# Designing a minibinder against YtcD

The target is the bacterial putative HTH-type transcriptional regulator YtcD.

Target sequence: MVRFAVSNENSHPSVTEIFEQCVGCKWTLHVLSQIRQGVKRPGQLERTADGLTTKVLNERLVKLVRFGITEKNSFPEVPPRVEYSLTPFGLRFVEILDQVSQLQEEFDREATPTN

Starting binder sequence: NSPDERIVEVMIRRVEKIKNPIDALVILMRLFRMKRKLEEEEETEINKKIKKQIKKIIKTVKKLLKNGVDSKKLKKELIKQLKKLLKLLRKKSQ

This is the structural model for those sequences.
């Protein structure tokens, strides 16, 4: 059972808690979307949106790794190259986000005045 | 009525139609977005009341997700809480 694997990294929040953090914090969904599209390096991610600061980006990346949605890969270069990519769990999680987004479009259409 | 009022009216209609966790997650996502928008606004007394009500509704949606999305008791409570939020939003619009 996952609950019995208590370790340094055994801060395994529920899927609901992960969802809350992804949709409740500014920039998290944007960052995740960019990684999904192949934008892997922090410097590249930072330039994908005006107002996305280095500090905020790093905070979001740490959370996505902690949640097991993305993984951080460090390559021995000078300076070191760091890349982020989706984990197998992360791929399944974004499928849930896609379904929520599709239903949200129905929601938004229903909330739009029709005159 | 305001965009936020229309969004809450849709939420109320959709509570009775919740059949799976995705239905509840859409409501939860809209509530988080409303809360974040309010945190960026000036902290007025009405905004404080709205944020408190949103937090209460979020707790109920989380219980619904944890205990099963078919709970009629939690759905009735959720509708009651959403109607209170709607009244607060209408008051803010005045």
């Amino acid at each position: 059972m996952v609950r019995f694997a208590v370790s340094n990294e055994n801060s395994h929040p529920s899927v609901t808690e992960i969802f809350e953090q992804c949709v409740g914090c500014k920039w998290t969904l944007h960052v995740l979307s960019q990684i999904r599209q192949g934008v892997k390096r922090p410097g590249q991610l930072e330039r994908t949106a005006d107002g996305l600061t280095t500090k905020v980006l790093n905070e979001r990346l740490v959370k996505l790794v902690r949640f097991g949605i993305t993984e951080k890969n460090s390559f021995p270069e000078v300076p070191p190259r760091v890349e982020y990519s989706l984990t197998p769990f992360g791929l399944r999680f974004v499928e849930i986000l896609d379904q929520v987004s599709q239903l949200q479009e129905e929601f938004d259409r229903e909330a739009t005045p029709t005159n | 009525n305001s965009p936020d009022e229309r969004i809450v009216e849709v939420m109320i209609r959709r509570v009775e139609k919740i059949k799976n966790p995705i239905d509840a997650l859409v409501i939860l996502m809209r509530l988080f977005r409303m809360k974040r928008k309010l945190e960026e606004e000036e902290e007025t007394e009405i905004n404080k009341k709205i944020k408190k009500q949103i937090k209460k509704i979020i707790k109920t949606v989380k219980k619904l997700l944890k205990n099963g999305v078919d709970s009629k008791k939690l759905k009735k409570e959720l509708i009651k809480q959403l109607k209170k939020l709607l009244k607060l939003l209408r008051k803010k619009s005045q």

All structures and binding changes here come from computer prediction and scoring, not from measurement.

## Variant 1

Q: Binder V10, in helix 1, rests against the target's F107, E110 and A111. In helix 2, L25 touches the target's F19 and V100, while E40 has no lasting contact. What do the replacements V10L, L25I and E40A do together?

A: They are predicted to impair binding greatly, so the starting design remains the parent sequence. No reliable complex emerges. Reshaping two hydrophobic contacts may spoil the fit, but the effects cannot be separated.

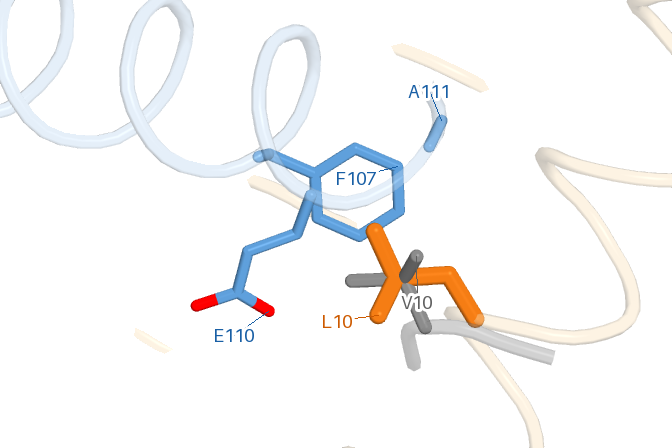
V10L beside target F107, E110 and A111, with the old side chain gray, the new one orange and target residues blue. Throughout, dashed lines are the polar contacts of just the one model drawn; a bond that most other predictions lack is treated as absent in the text.

## Variant 2

Q: Binder R30, in helix 2, lies against the target's Q104 and F107 and forms a salt bridge with D108. How does R30S fare?

A: Predicted binding is about the same, and the parent sequence stays. S30 hydrogen-bonds to target Q104, binder R33 takes over the bridge to D108, and binder R36 gains a hydrogen bond to the target's V23 backbone. These probably offset the lost arginine.

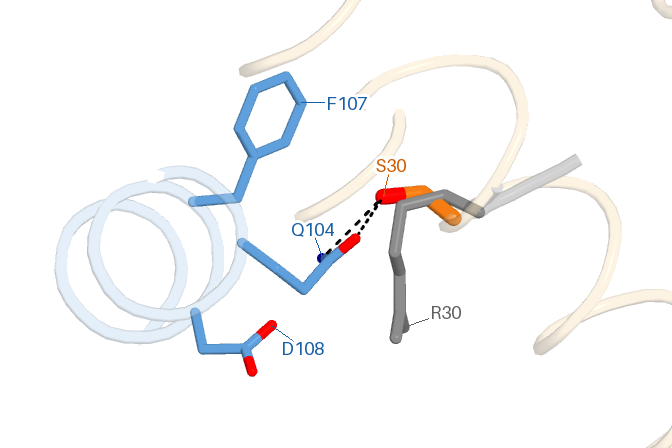
R30S with target Q104, F107 and D108.

## Variant 3

Q: Binder R14, in helix 1, pairs with the target's E106 and E110 and leans on F107. In helix 2, L28 meets target F19, and F32 covers target E20, V23 and G24. What follows from R14A, L28M and F32S?

A: The variant scores below the parent sequence and is dropped. Its placement is uncertain, though removing two large contact side chains is a plausible cause.

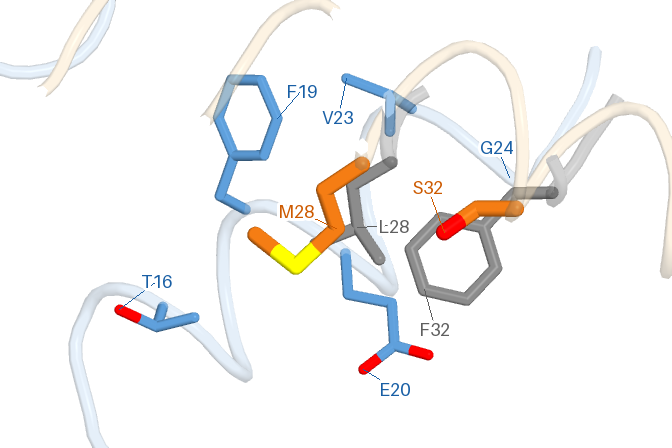
F32S and L28M with target T16, F19, E20, V23 and G24.

## Variant 4

Q: What happens when V10Y alone puts an aromatic ring where the binder's valine meets target F107, E110 and A111?

A: The modelled interaction gets much weaker, and the valine stays. The binder has no dependable docked position, perhaps because tyrosine is too bulky for a spot that suits a compact side chain.

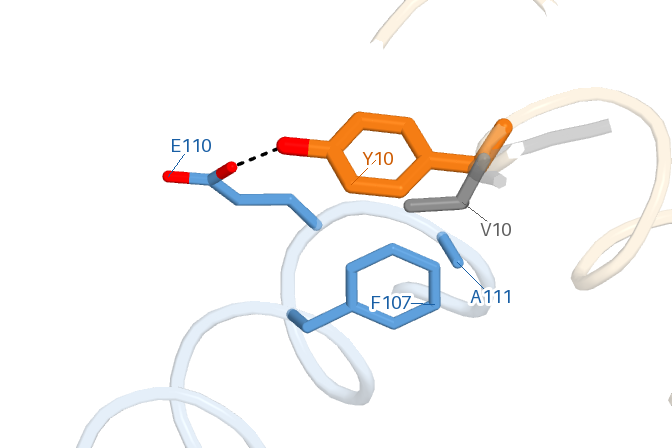
V10Y with target F107, E110 and A111.

## Variant 5

Q: In binder helix 2, I22 touches the target's Q99 and V100, V26 sits among V100, L103, Q104 and F107, and R30 bridges to D108. How do I22W, V26F and R30N compare with the parent sequence?

A: The variant is far inferior by the score and is discarded. The model cannot place it with confidence. Two new rings may crowd the target's helix, though no single replacement can be blamed.

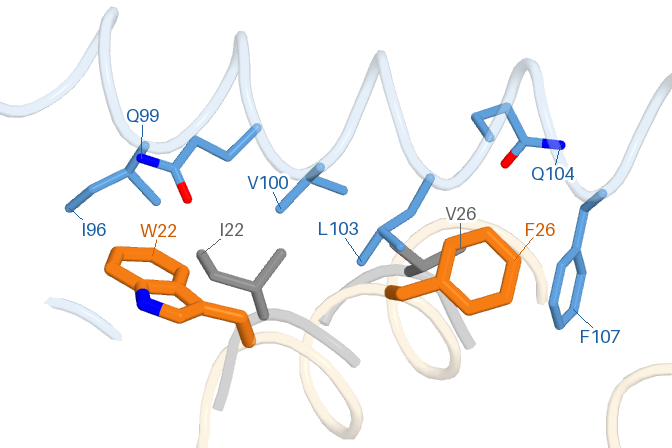
V26F and I22W with target I96, Q99, V100, L103, Q104 and F107.

## Variant 6

Q: V10N puts a fairly small polar residue in place of the binder valine that contacts target F107, E110 and A111. What is the effect?

A: Predicted binding is weaker, so the parent sequence is unchanged. No trustworthy arrangement is found. Since both asparagine and tyrosine lose ground, the site probably favors a side chain that is both compact and nonpolar.

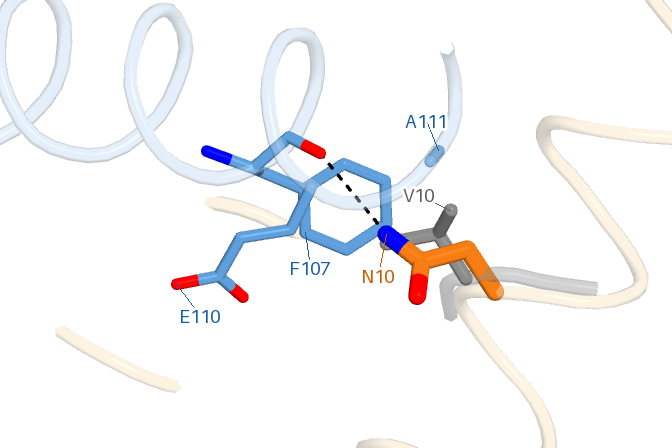
V10N with target F107, E110 and A111.

## Variant 7

Q: Binder V10 and R14 both touch the target's F107 and E110, with R14 also bridging to E106, while V26 meets V100, L103, Q104 and F107. What comes of combining V10N, R14Y and V26P?

A: The combination scores far below the parent sequence and is set aside. No convincing complex forms. Beyond the cost of V10N, tyrosine removes a positive charge and proline may disrupt helix 2.

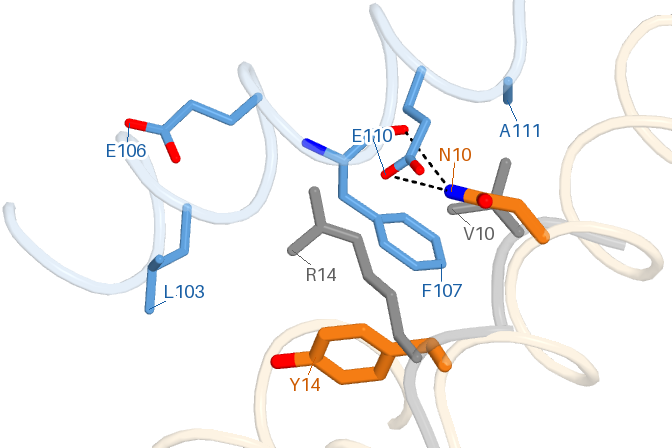
V10N and R14Y with target L103, E106, F107, E110 and A111.

## Variant 8

Q: Binder R14 pairs with target E106 and E110, R30 pairs with target D108, and L65 in helix 3 only grazes target T16. What do R14M, R30Y and L65M do?

A: They are predicted to impair binding and are not kept. The docking is unresolved. Since R30 was dispensable in variant 2, losing R14 is a reasonable suspect, although the new tyrosine or M65 could also contribute.

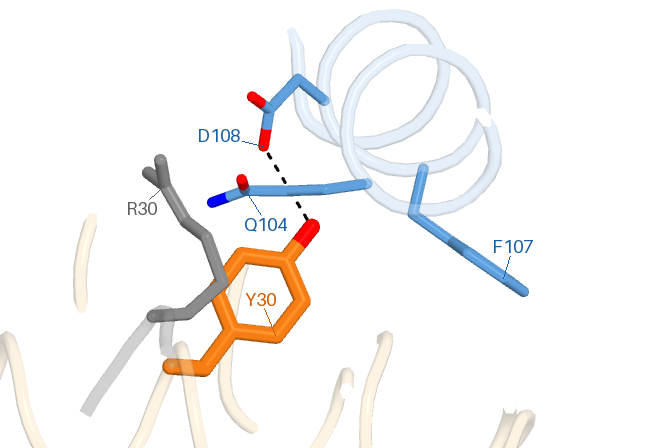
R30Y with target Q104, F107 and D108.

## Variant 9

Q: Binder R14 lies against target F107 and forms salt bridges with E106 and E110. How does R14E alone fare?

A: Predicted binding is much weaker, and the arginine stays. There is no reliable structure to inspect, but a negative charge beside two target glutamates would be expected to turn attraction into repulsion.

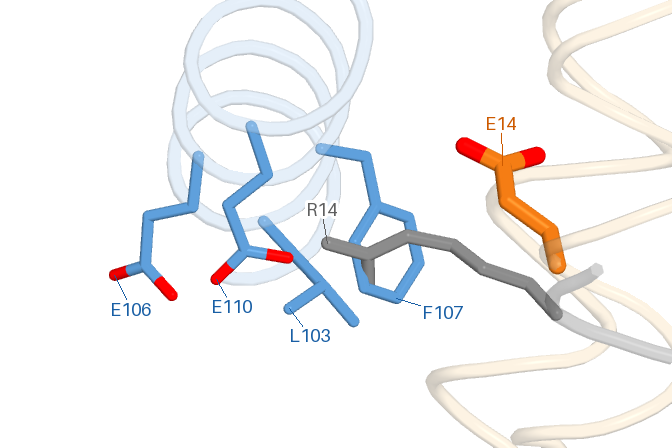
R14E with target L103, E106, F107 and E110.

## Variant 10

Q: Binder M11, in helix 1, rests on the target's F107. What does M11L change?

A: The modelled interaction gets weaker, so methionine is retained. L11 still touches F107, but binder R14 loses its bridge to target E106. The branched leucine may shift the local packing enough to disturb that pair.

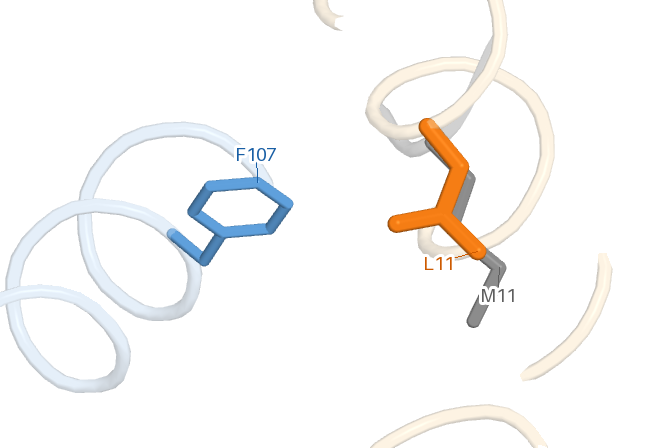
M11L with target F107.

## Variant 11

Q: Binder V26, in helix 2, contacts the target's V100, L103, Q104 and F107. What is the effect of V26A?

A: It is predicted to improve binding, and this variant becomes the parent sequence. A26 keeps L103 and F107, and its backbone hydrogen-bonds to Q104. Binder R36 also gains a hydrogen bond to the target's V23 backbone. The smaller, helix-favoring alanine may let the helices settle together more easily.

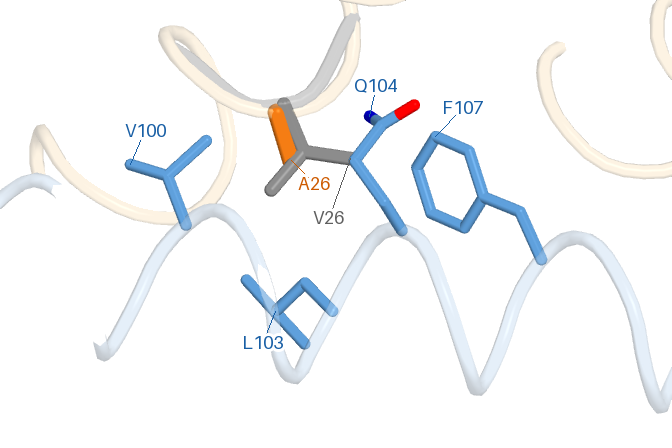
V26A with target V100, L103, Q104 and F107.

## Variant 12

Q: Binder I22 now touches the target's I96, Q99 and V100. R14 still bridges to target E106 and E110, and F32 covers E20, V23 and G24. What happens with R14E, I22K and F32Y?

A: The variant scores far below the parent sequence and is dropped. E14 sits near the like charge of target E110, K22 keeps only Q99, and Y32 loses E20. Binder A26 also loses its hydrogen bond. R14E was costly alone, and giving up hydrophobic contact at position 22 may add to that.

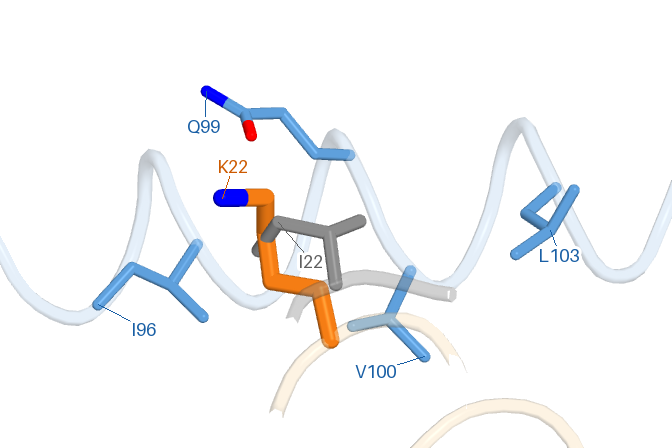
I22K with target I96, Q99, V100 and L103.

## Variant 13

Q: In binder helix 1, R6 touches the target's A111 and P113 and hydrogen-bonds to the A111 backbone, while I7 meets F107 and A111. I27, in helix 2, touches target F107. How do R6M, I7H and I27F fare?

A: Predicted binding is essentially unchanged, and the parent sequence stays. M6 keeps both neighbors without the hydrogen bond, H7 meets D108 and A111, and F27 stays on F107. Binder A26 loses its hydrogen bond, and L28 leaves target F19. These positions seem tolerant, though opposing effects could cancel.

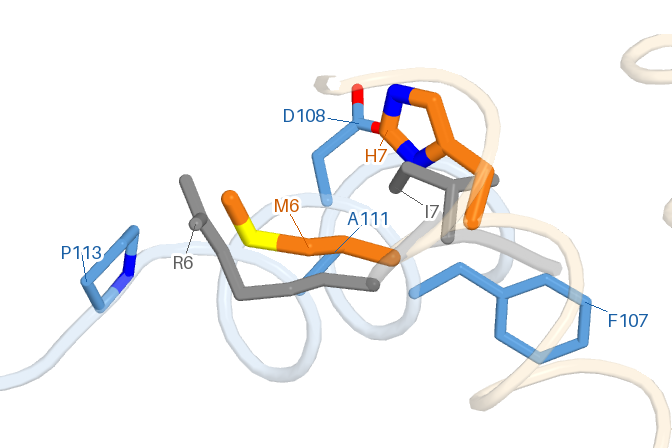
R6M and I7H with target F107, D108, A111 and P113.

## Variant 14

Q: Binder M11 contacts target F107, I22 contacts I96, Q99 and V100, and R30 bridges to D108. What follows from M11F, I22T and R30Q?

A: The modelled interaction gets much weaker, and none is adopted. F11 keeps F107, T22 touches Q99, V100 and L103 and hydrogen-bonds to Q99, and Q30 hydrogen-bonds to Q104. Binder I27 loses target F107, and M29 loses Q104. The new polar bonds may not make up for disturbed packing, but the cause is not isolated.

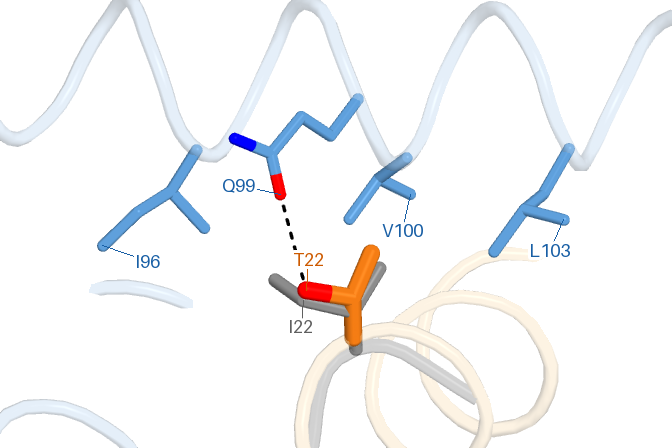
I22T with target I96, Q99, V100 and L103.

## Variant 15

Q: Binder P3, early in helix 1, makes no persistent contact, I27 touches target F107, and R30 bridges to target D108. What do P3F, I27Y and R30I do?

A: The variant is superior by the score and becomes the parent sequence. F3 reaches target D108 and A111, Y27 stays on F107, and I30 lies against Q104 and F107. Binder R33 takes up the D108 bridge and D23 meets target L103, while A26 loses F107 and its hydrogen bond. Added nonpolar contact with the salt bridge preserved may explain the gain, which belongs to all three jointly.

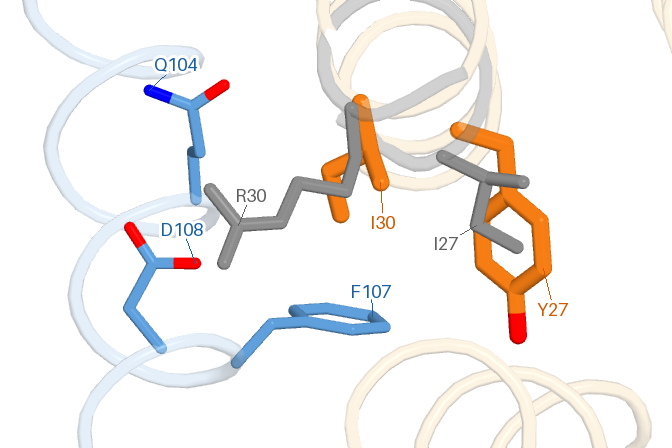
R30I and I27Y with target Q104, F107 and D108.

## Variant 16

Q: In binder helix 2, D23 touches target L103, I30 touches Q104 and F107, and R36 hydrogen-bonds to the target's V23 backbone. How do D23L, I30F and R36M compare?

A: Predicted binding is weaker, so the parent sequence stands. L23 contacts L103 and F107, F30 keeps its neighbors, M36 meets G24 and C25, and binder I22 gains L103. However, the R36 hydrogen bond, the R33 bridge to target D108 and the F3 contact with target A111 disappear. These losses probably outweigh the extra hydrophobic contact.

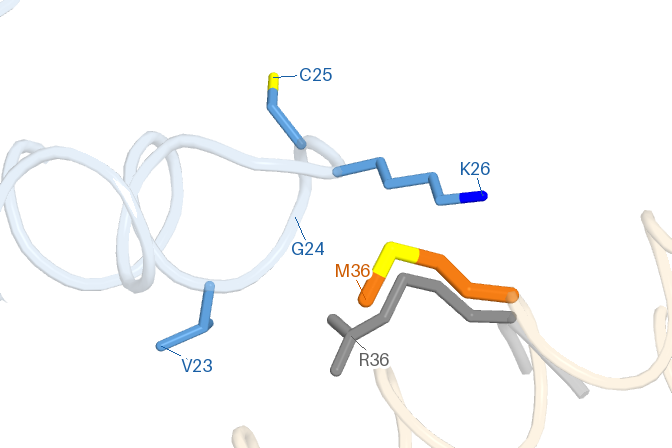
R36M with target V23, G24, C25 and K26.

## Variant 17

Q: Binder D23 lies against the target's L103. What does D23S do on its own?

A: The variant scores level with the parent sequence and is not carried forward. S23 only brushes L103, suggesting that the aspartate's contact contributes little.

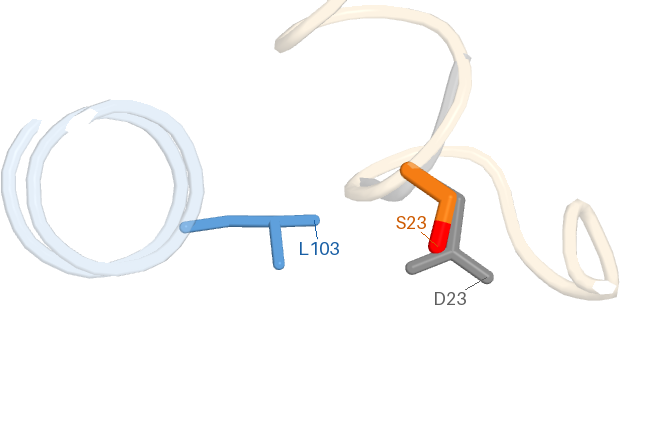
D23S with target L103.

## Variant 18

Q: Binder L28, in helix 2, now makes only glancing contact with the target's F19. What is the effect of L28M alone?

A: The modelled interaction gets stronger, and the replacement is kept. M28 lies against both F19 and E20, probably because its longer, flexible side chain reaches farther. This suggests that variant 3 suffered from its other replacements.

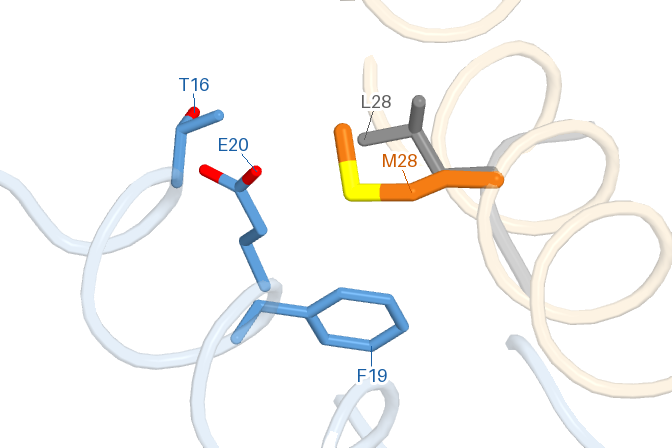
L28M with target T16, F19 and E20.

## What the target wants from a binder

The best design is variant 18, carrying P3F, V26A, I27Y, L28M and R30I. It scores far above the starting design, with a confidently predicted interface.

Final binder sequence: NSFDERIVEVMIRRVEKIKNPIDALAYMMILFRMKRKLEEEEETEINKKIKKQIKKIIKTVKKLLKNGVDSKKLKKELIKQLKKLLKLLRKKSQ

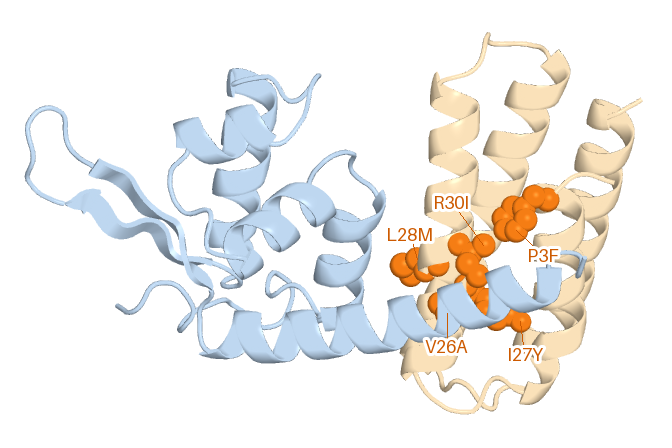
The final complex, with the target pale blue, the binder pale orange and side chains that differ from the start as orange spheres.

The predictions favor largely nonpolar packing around the target's F107, supplied by binder I7, V10, M11, Y27 and I30, with F3 extending toward A111. Compact valine suits position 10, methionine outperforms leucine at 11, and small alanine outperforms valine at 26.

They also favor positive charge facing the target's acidic residues. Binder R14 pairs with E106 and E110, R13 with E110, and R33 with D108, which frees position 30 for other side chains.

Around the target's F19, V23 and V100, the favored design uses hydrophobic binder residues: I22, L25, M28, M29 and F32. Of these, only M28 is supported by a single replacement. Binder R36, E40 and K62 add polar links to the target's V23 backbone, K26 and E20, respectively.

The predictions argue most clearly against a negative charge at binder position 14 and a bulky or polar residue at 10. With less certainty, because the evidence comes from combined replacements, they discourage a ring or proline at 26, replacing I22 or F32, and trading polar links for extra hydrophobic bulk.